# Side-chain requirements for a nanobody against an AsnC/Lrp ligand-binding domain

An exposed β-sheet bordered by loops poses a mixed chemical problem: a binder has to cover nonpolar side chains while accommodating the charges and backbone groups around them. The site studied here presented leucine and methionine on its strands, flanked by arginine, glutamates and a loop containing proline and tyrosine. It belonged to a transcription regulator AsnC/Lrp ligand binding domain-containing protein from candidate division MSBL1, and the binder was a 116-residue nanobody (VHH).

Target sequence, possibly one domain of the protein: MAEALILINVEVGTMEKVFERIKKMEQVQRSAMITGPYDIMALAQGRDIEEISQTLMKKIRKIGGVKETTTCVEIE

Starting nanobody sequence: QLQLVESGGGLVQAGGSLRLSCTASGSADLLGWFRQGPGKEREFVAVIDTSNGNTYYVDSVKGRFTISRDNAKNTLYLQMNSLKSEDTAVYYCAALVASPEFDDYWGKGTRVTVSS

Modelled complex:
């Protein structure tokens, strides 16, 4: 199992639409809309780092409104 | 209302170390550190998931910064080693509390200045 923190910035006016898509993804265990320097925070799990980096992140980046993503993979 | 109070900031020479502390008045699901450098937006530094102890870091601080907790004191720490001028910022303690939506809480910040 691999675990990651994902920080997401979105285009103006797309926050709730993007959040609802993120929340429904099977790999996403917890997610929140936040008021800090990022718009959405998600905690995700995958079988391995490849699933997170190649499969989950590609799905996220294709969501209309997603501007930037930063992924922090937990090690150990 | 969750209250967060930071301490431990100061002036330090490049290559030096500082330890920041944050005392929380209650429980949180995620505890972490963010920072805001001169003329920059606030950015993520590190977070710990209180449910399992997992830690996450921005790439620029991996290997130099360590986040930890003392559960008995309800205190969050950030050990900062090998400090660089780029680490100069106001450091904010932050908490996320789930119920039923996440609420985020922030401290007032503590200033860290790294001189060459």
């Amino acid at each position: 199992m691999a675990e990651a923190l994902i920080l997401i910035n979105v285009e103006v006016g797309t926050m709730e639409k993007v959040f609802e898509r993120i929340k429904k993804m099977e790999q996403v265990q917890r997610s929140a809309m936040i008021t800090g320097p990022y718009d959405i925070m998600a905690l995700a799990q995958g079988r391995d780092i490849e699933e997170i980096s190649q499969t989950l992140m590609k799905k996220i980046r294709k969501i209309g409104g997603v501007k930037e993503t930063t992924t922090c993979v937990e090690i150990e | 209302q969750l209250q967060l109070v930071e301490s431990g900031g100061g002036l330090v020479q490049a290559g030096g170390s500082l330890r920041l502390s944050c005392t929380a008045s209650g429980s949180a699901d995620l505890l972490g550190w963010f920072r805001q450098g001169p003329g920059k937006e606030r950015e993520f530094v590190a977070v710990i998931d209180t449910s399992n102890g997992n830690t996450y870091y921005v790439d620029s601080v991996k290997g130099r910064f360590t986040i930890s907790r003392d559960n008995a004191k309800n205190t969050l720490y950030l050990q900062m080693n090998s400090l660089k001028s780029e680490d100069t910022a106001v450091y904010y303690c932050a908490a996320l509390v789930a119920s039923p939506e996440f609420d985020d809480y922030w401290g007032k910040g503590t200033r860290v200045t790294v001189s060459s």

Numbering is sequential along each chain and follows no antibody scheme. All structures were generated by a model, and all effects on binding were predicted from them rather than measured. Each design added one edit to the baseline, meaning the best design up to that point.

In the starting complex, the binder's F34, R42 and W106 gathered around target P37. Binder F44 lay against target L5, L7, Y38 and C72 and made a backbone hydrogen bond to Y38, while binder D49 formed a salt bridge with target R30.

## The sheet face beside CDR2

The first edit, Y56W, enlarged a binder tyrosine that rested on target A4, L5, L43, C72 and E74. Predicted binding went down. The variant could not be placed reliably on the target, so its contacts were unknown. Tryptophan is still aromatic, but its larger ring system may have fitted this patch less well.

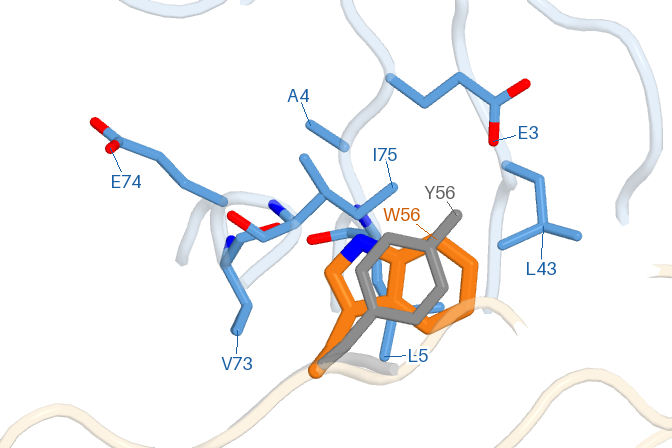
Y56W is shown with the old side chain in gray, the new one in orange and target residues, including A4, L5, L43 and E74, in blue. Each close-up shows one of several predicted models, with close polar atoms joined by dashes; the description keeps to bonds found in a majority of the models.

Y56K replaced the same tyrosine, over target L5 and its neighbors, with a flexible cation. With lysine in place, the binder was predicted to underperform the baseline by a wide margin. No dependable pose emerged. Although target E3 and E74 were nearby, their attraction probably could not repay the loss of a ring lying on nonpolar side chains.

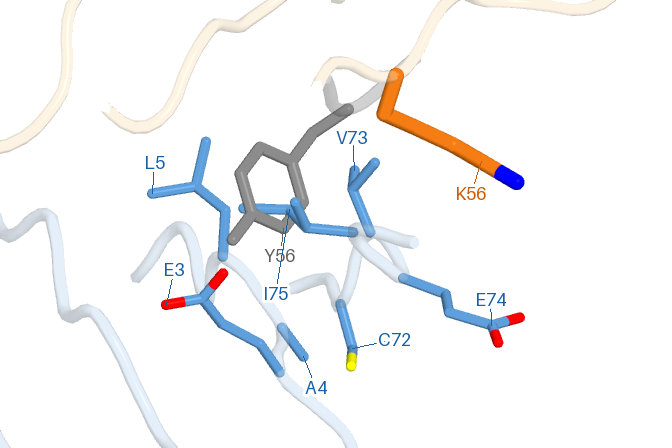
Y56K is shown with target E3, L5, C72 and E74.

## CDR1 and CDR2 near the charged residues

D29S removed a negative charge from CDR1, at a position with no persistent target contact. Scoring suggested poorer binding. The resulting pose was uncertain, and the contacts offered no explanation for the decline.

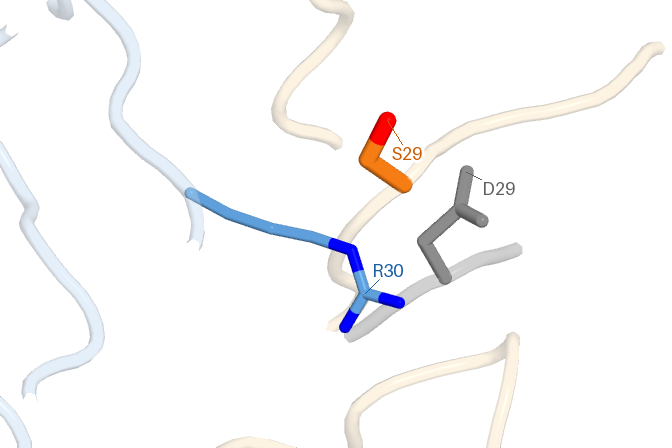
D29S is shown with target R30.

L30H put a polar ring in place of the binder leucine that touched target M41. Following this edit, the complex was predicted to be less stable. The binding geometry was unresolved, but histidine is harder to strip of water than leucine and was plausibly a poorer partner for methionine.

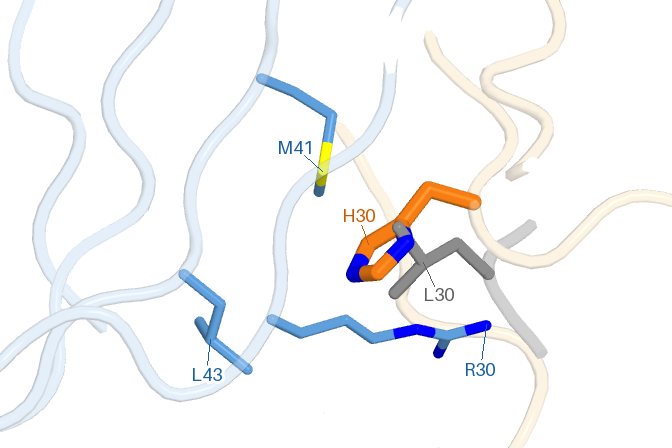
L30H is shown with target R30, M41 and L43.

N54G deleted a CDR2 side chain that hydrogen-bonded to target E3 and leaned on E74. In the calculations, this variant seemed to bind less strongly than the baseline. It gave no trustworthy pose; loss of the amide's contacts and a looser loop were both possible causes. The starting design remained the baseline.

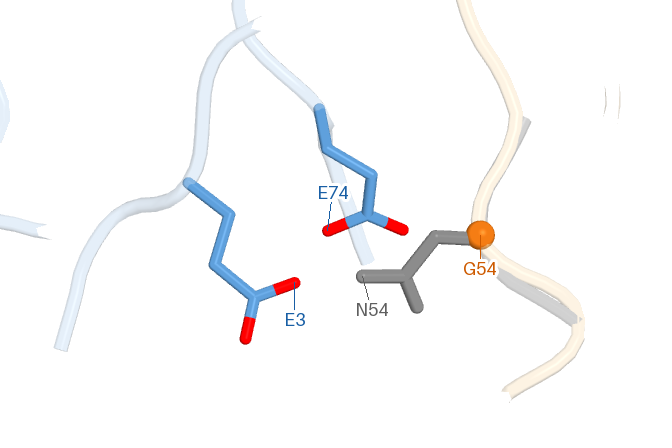
N54G is shown with target E3 and E74, the variant laid onto the earlier design's pose.

## CDR3 along the target segment from R30 to P37

P100G exchanged a rigid CDR3 proline, which had no lasting contact with the target, for glycine. Predicted binding went up, and the edit was carried forward. Glycine made no lasting contact in this design either, so the benefit was probably indirect, through a backbone freer to adjust. Consistent with this, binder F102 now lay against target M15, M33, I34 and T35 instead of S31 and A32.

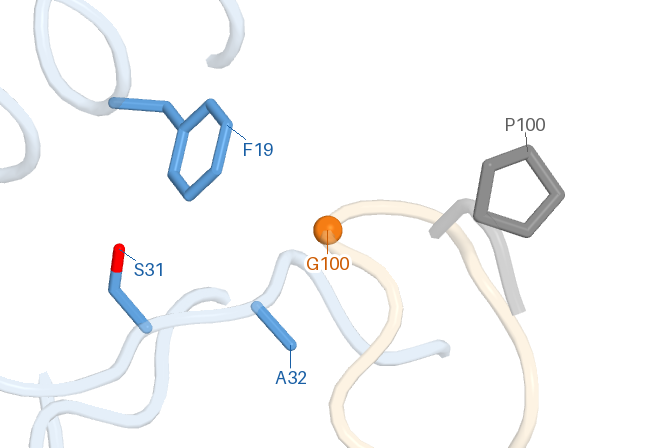
P100G is shown with target F19, S31 and A32, the old binder laid onto the new pose.

D104V replaced a binder aspartate that touched target I34 and T35 and hydrogen-bonded to the backbone and side chain of T35. With valine in place, the modelled binder fell far short of the new baseline. Valine touched only I34, and its side chain cannot form hydrogen bonds, which likely explained much of the loss. Binder L30 and W106 also lost contact with target M41 and G36, respectively, and binder F44 lost its hydrogen bond to Y38, although binder N54 gained one to E74.

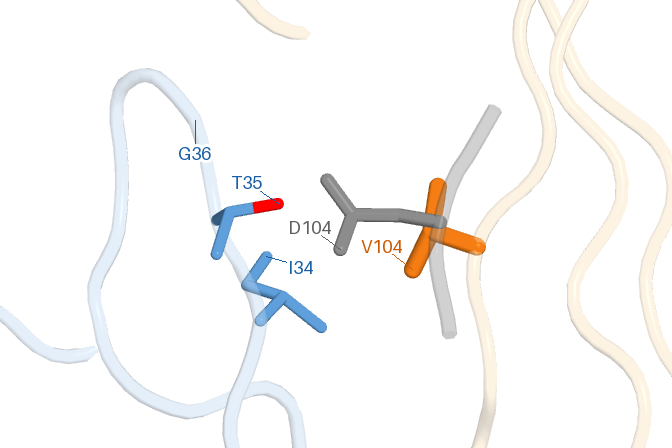
D104V is shown with target I34, T35 and G36.

D104E lengthened the same T35-bonded side chain by one methylene group. Scoring pointed to poorer binding, even though glutamate kept the aspartate's contacts. Elsewhere, a backbone hydrogen bond between binder T55 and target I75 disappeared, as did the contact of binder W106 with G36. Binder K62 gained a hydrogen bond to the target V73 backbone, and binder L96 reached I34. Accommodating the longer acid may have shifted the binder unfavorably in this background.

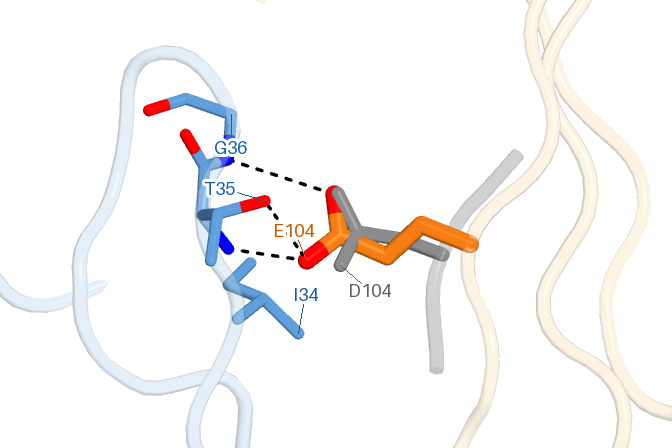
D104E is shown beside target I34, T35 and G36.

F102M substituted a flexible thioether for the binder ring that lay against target M15, M33, I34 and T35. After this edit, the computed complex was less stable. Methionine met only target A32, suggesting that nonpolar character alone was not enough to hold the phenylalanine's place.

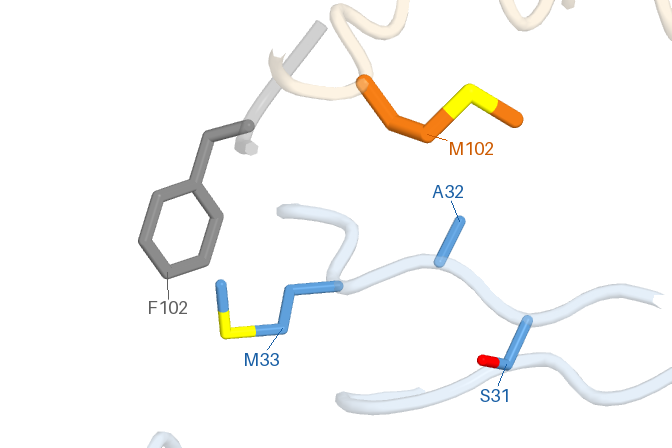
F102M is shown with target S31, A32 and M33, the old binder laid onto the new pose.

A98M extended a CDR3 alanine that had no regular contact with the target. The variant was predicted to bind more strongly than the baseline, and M98 was carried forward with G100. Methionine reached target R30, S31, A32 and M41, probably covering surface that alanine was too short to use. This apparently outweighed the loss of contacts between binder L30 and target M41 and between binder Y57 and target I75.

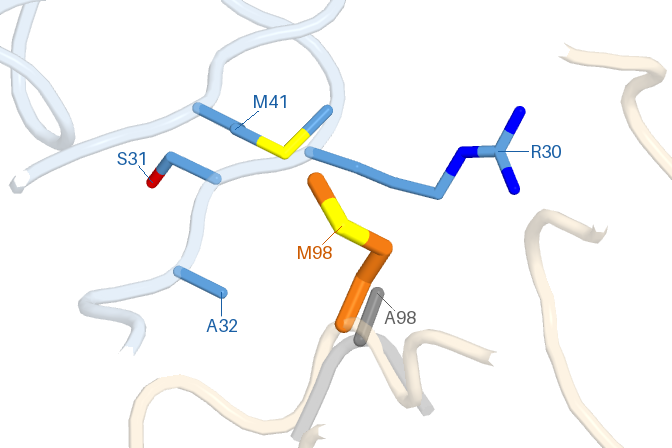
A98M is shown with target R30, S31, A32 and M41.

## The patch around target L5 and C72

Y56R introduced arginine where the binder tyrosine still covered target A4, L5, L43, C72 and E74. Predicted binding dropped sharply, and the model settled on no reliable arrangement. Taken with the lysine result, this suggested that a long, charged side chain suited the patch much less than an aromatic one.

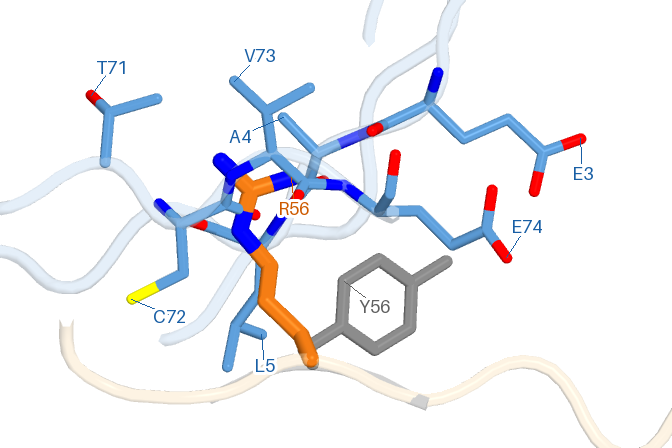
Y56R is shown with target A4, L5, C72 and E74, the variant laid onto the earlier design's pose.

## CDR3 at the T35 loop and adjoining strands

D104T placed a neutral hydroxyl where the binder carboxylate had bonded to target T35. With threonine in place, the binder was expected to underperform the baseline. Threonine only grazed I34 and T35, without the hydrogen bonds, and binder F102 lost contact with target M15. A short polar group appeared to be an inadequate substitute for the acid.

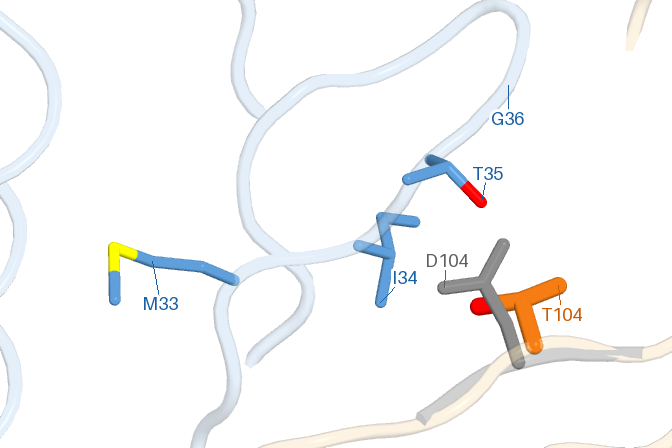
D104T is shown with target M33, I34, T35 and G36.

D104E was then tested in the M98 background, where the aspartate had the same contacts with target I34 and T35. Scoring indicated essentially unchanged binding, and the baseline kept D104. Glutamate again preserved the hydrogen bonds, this time with no losses elsewhere. The cost of its extra length therefore seemed to depend on the surrounding design.

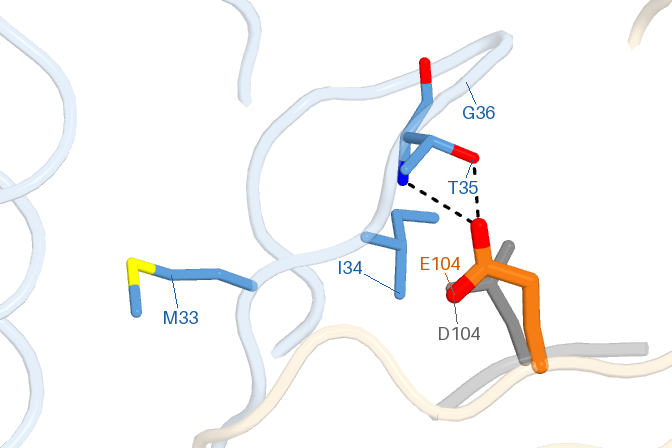
D104E is shown beside target M33, I34, T35 and G36.

M98W put a broad aromatic group in place of the binder methionine spanning target R30, S31, A32 and M41. Following the edit, the complex was predicted to be more stable, and this design became the baseline. Tryptophan kept those contacts and added target L43, although the salt bridge from binder D49 to target R30 was lost. The progression from alanine through methionine to tryptophan suggested that wider coverage of the sheet was favorable here.

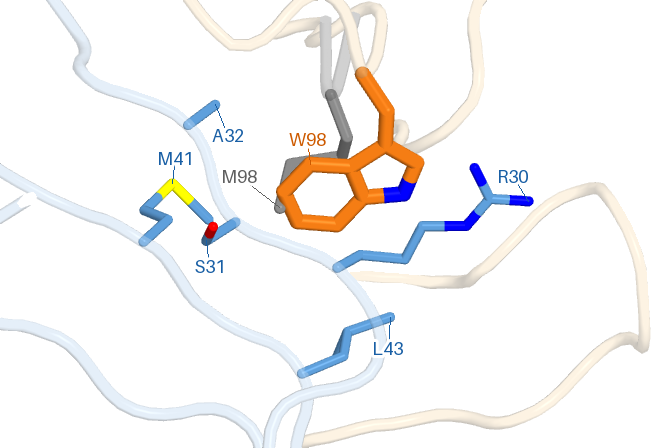
M98W is shown with target R30, S31, A32, M41 and L43.

L96F enlarged a binder leucine that, in this baseline, touched target A32. The modelled variant seemed to bind about as strongly as the baseline, and L96 was retained. Phenylalanine contacted target I34 and M41 instead, while binder F102 lost a backbone hydrogen bond to target M33. The gains and losses may have cancelled.

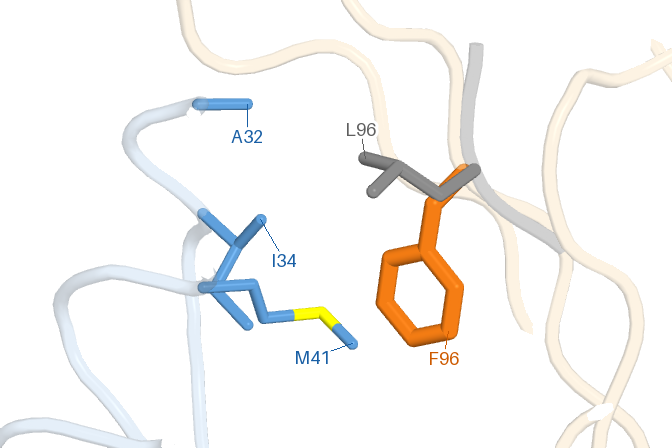
L96F is shown with target A32, I34 and M41.

F102L replaced the binder phenylalanine that contacted target M15, M33, I34 and T35 and shared that backbone hydrogen bond with M33. Predicted binding fell. Leucine touched the same residues, but the hydrogen bond was absent. As with methionine, an aliphatic side chain may have seated the loop less well than the flat ring.

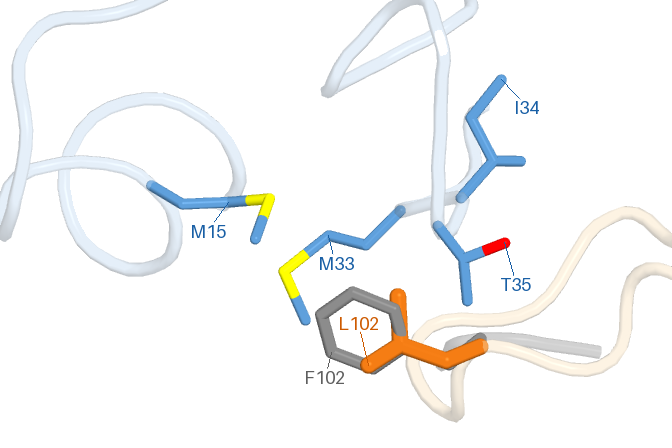
F102L is shown with target M15, M33, I34 and T35.

F102T exchanged the same ring, beside target M15 and M33, for a small polar side chain. With this edit in place, the binder was predicted to lag far behind the baseline. Threonine kept the same neighbors but lost the backbone bond, and presumably buried much less nonpolar surface. Binder W98 also lost contact with target A32. A new backbone hydrogen bond from binder S99 to M33 and renewed contact between binder L30 and target M41 did not compensate.

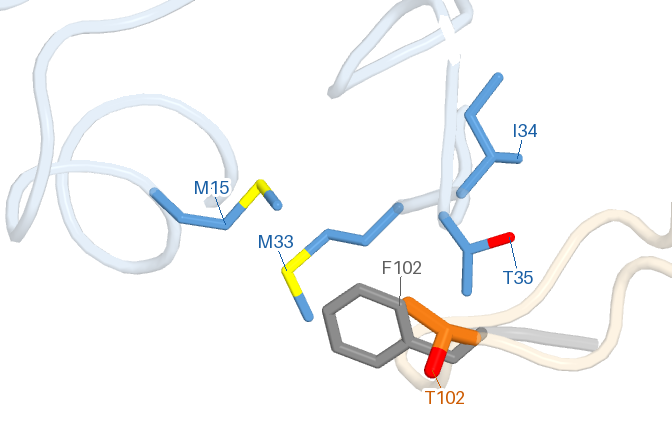
F102T is shown beside target M15, M33, I34 and T35.

D104F brought a nonpolar ring to the position where the binder aspartate bonded to target T35. Scoring suggested much poorer binding. Phenylalanine lay against target I34 and M41 and no longer engaged T35, while binder W98 lost M41 and binder W106 lost G36. Besides giving up the hydrogen bonds, the ring may have competed with W98 for the same surface.

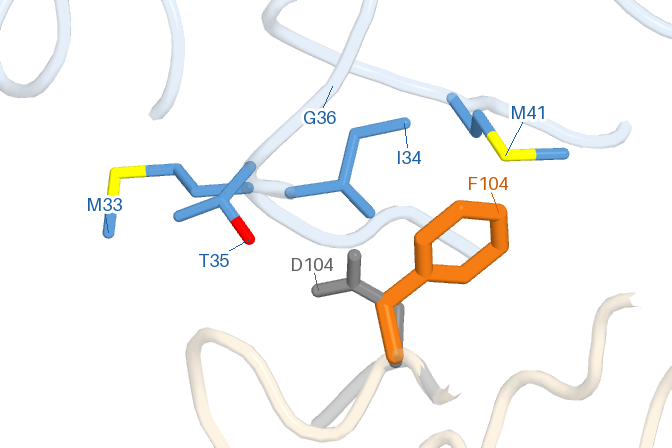
D104F is shown with target I34, T35, G36 and M41.

D104Y replaced that T35-bonded aspartate with a ring carrying a hydroxyl. After this edit, the computed complex was far less stable. Tyrosine touched target I34, G36, P37 and M41 but formed no hydrogen bond to T35, probably because its hydroxyl lay too far from the backbone to stand in for the carboxylate. Binder W98 again lost target M41, and binder F102 lost M15 and M33.

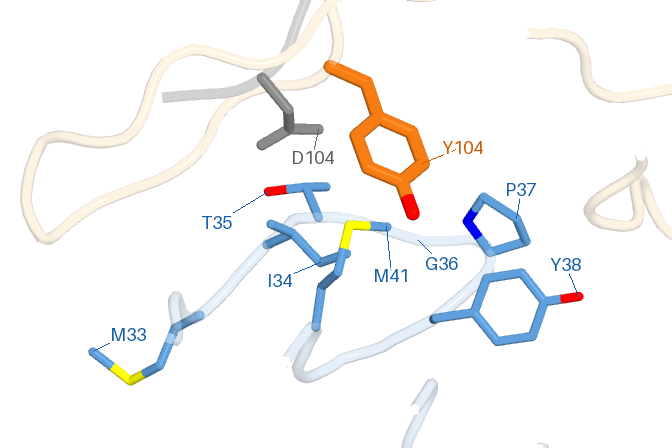
D104Y is shown with target I34, T35, G36, P37 and M41.

## The interface as a whole

The best design in the series differed from the start by P100G and A98W, the latter reached through methionine. It was predicted to bind far better than the starting nanobody, and its interface was modelled with confidence. In this complex, binder G100 and F102 each formed a backbone-to-backbone hydrogen bond with target M33.

Final nanobody sequence: QLQLVESGGGLVQAGGSLRLSCTASGSADLLGWFRQGPGKEREFVAVIDTSNGNTYYVDSVKGRFTISRDNAKNTLYLQMNSLKSEDTAVYYCAALVWSGEFDDYWGKGTRVTVSS

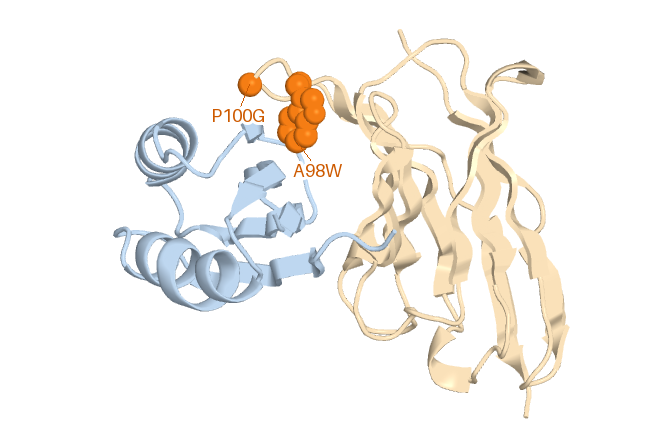
The whole final complex is shown with the target in pale blue, the binder in pale orange and the side chains that differ from the start as orange spheres.

Overall, the predictions favored aromatic side chains matched to separate patches of the target. Binder position 56 did best with tyrosine over target L5, L43 and C72, position 98 with tryptophan across R30 to A32, M41 and L43, and position 102 with phenylalanine against M15 and M33 to T35. Glycine was preferred to proline at binder position 100, perhaps because it let CDR3 pair with the target backbone. Binder F34, R42, F44 and W106 covered the target's P37 and Y38 region at both start and finish, but were never varied.

Among the binder's polar residues, the predictions favored a carboxylate at 104 to hydrogen-bond with target T35, with glutamate at best matching aspartate. They also favored keeping N54 beside target E3, and keeping D29 and L30 even though neither was among the final contacts. The changes most to be avoided were a positive charge at 56, a small polar residue at 102, and a nonpolar or aromatic residue at 104, where extra packing did not make up for the lost hydrogen bonds.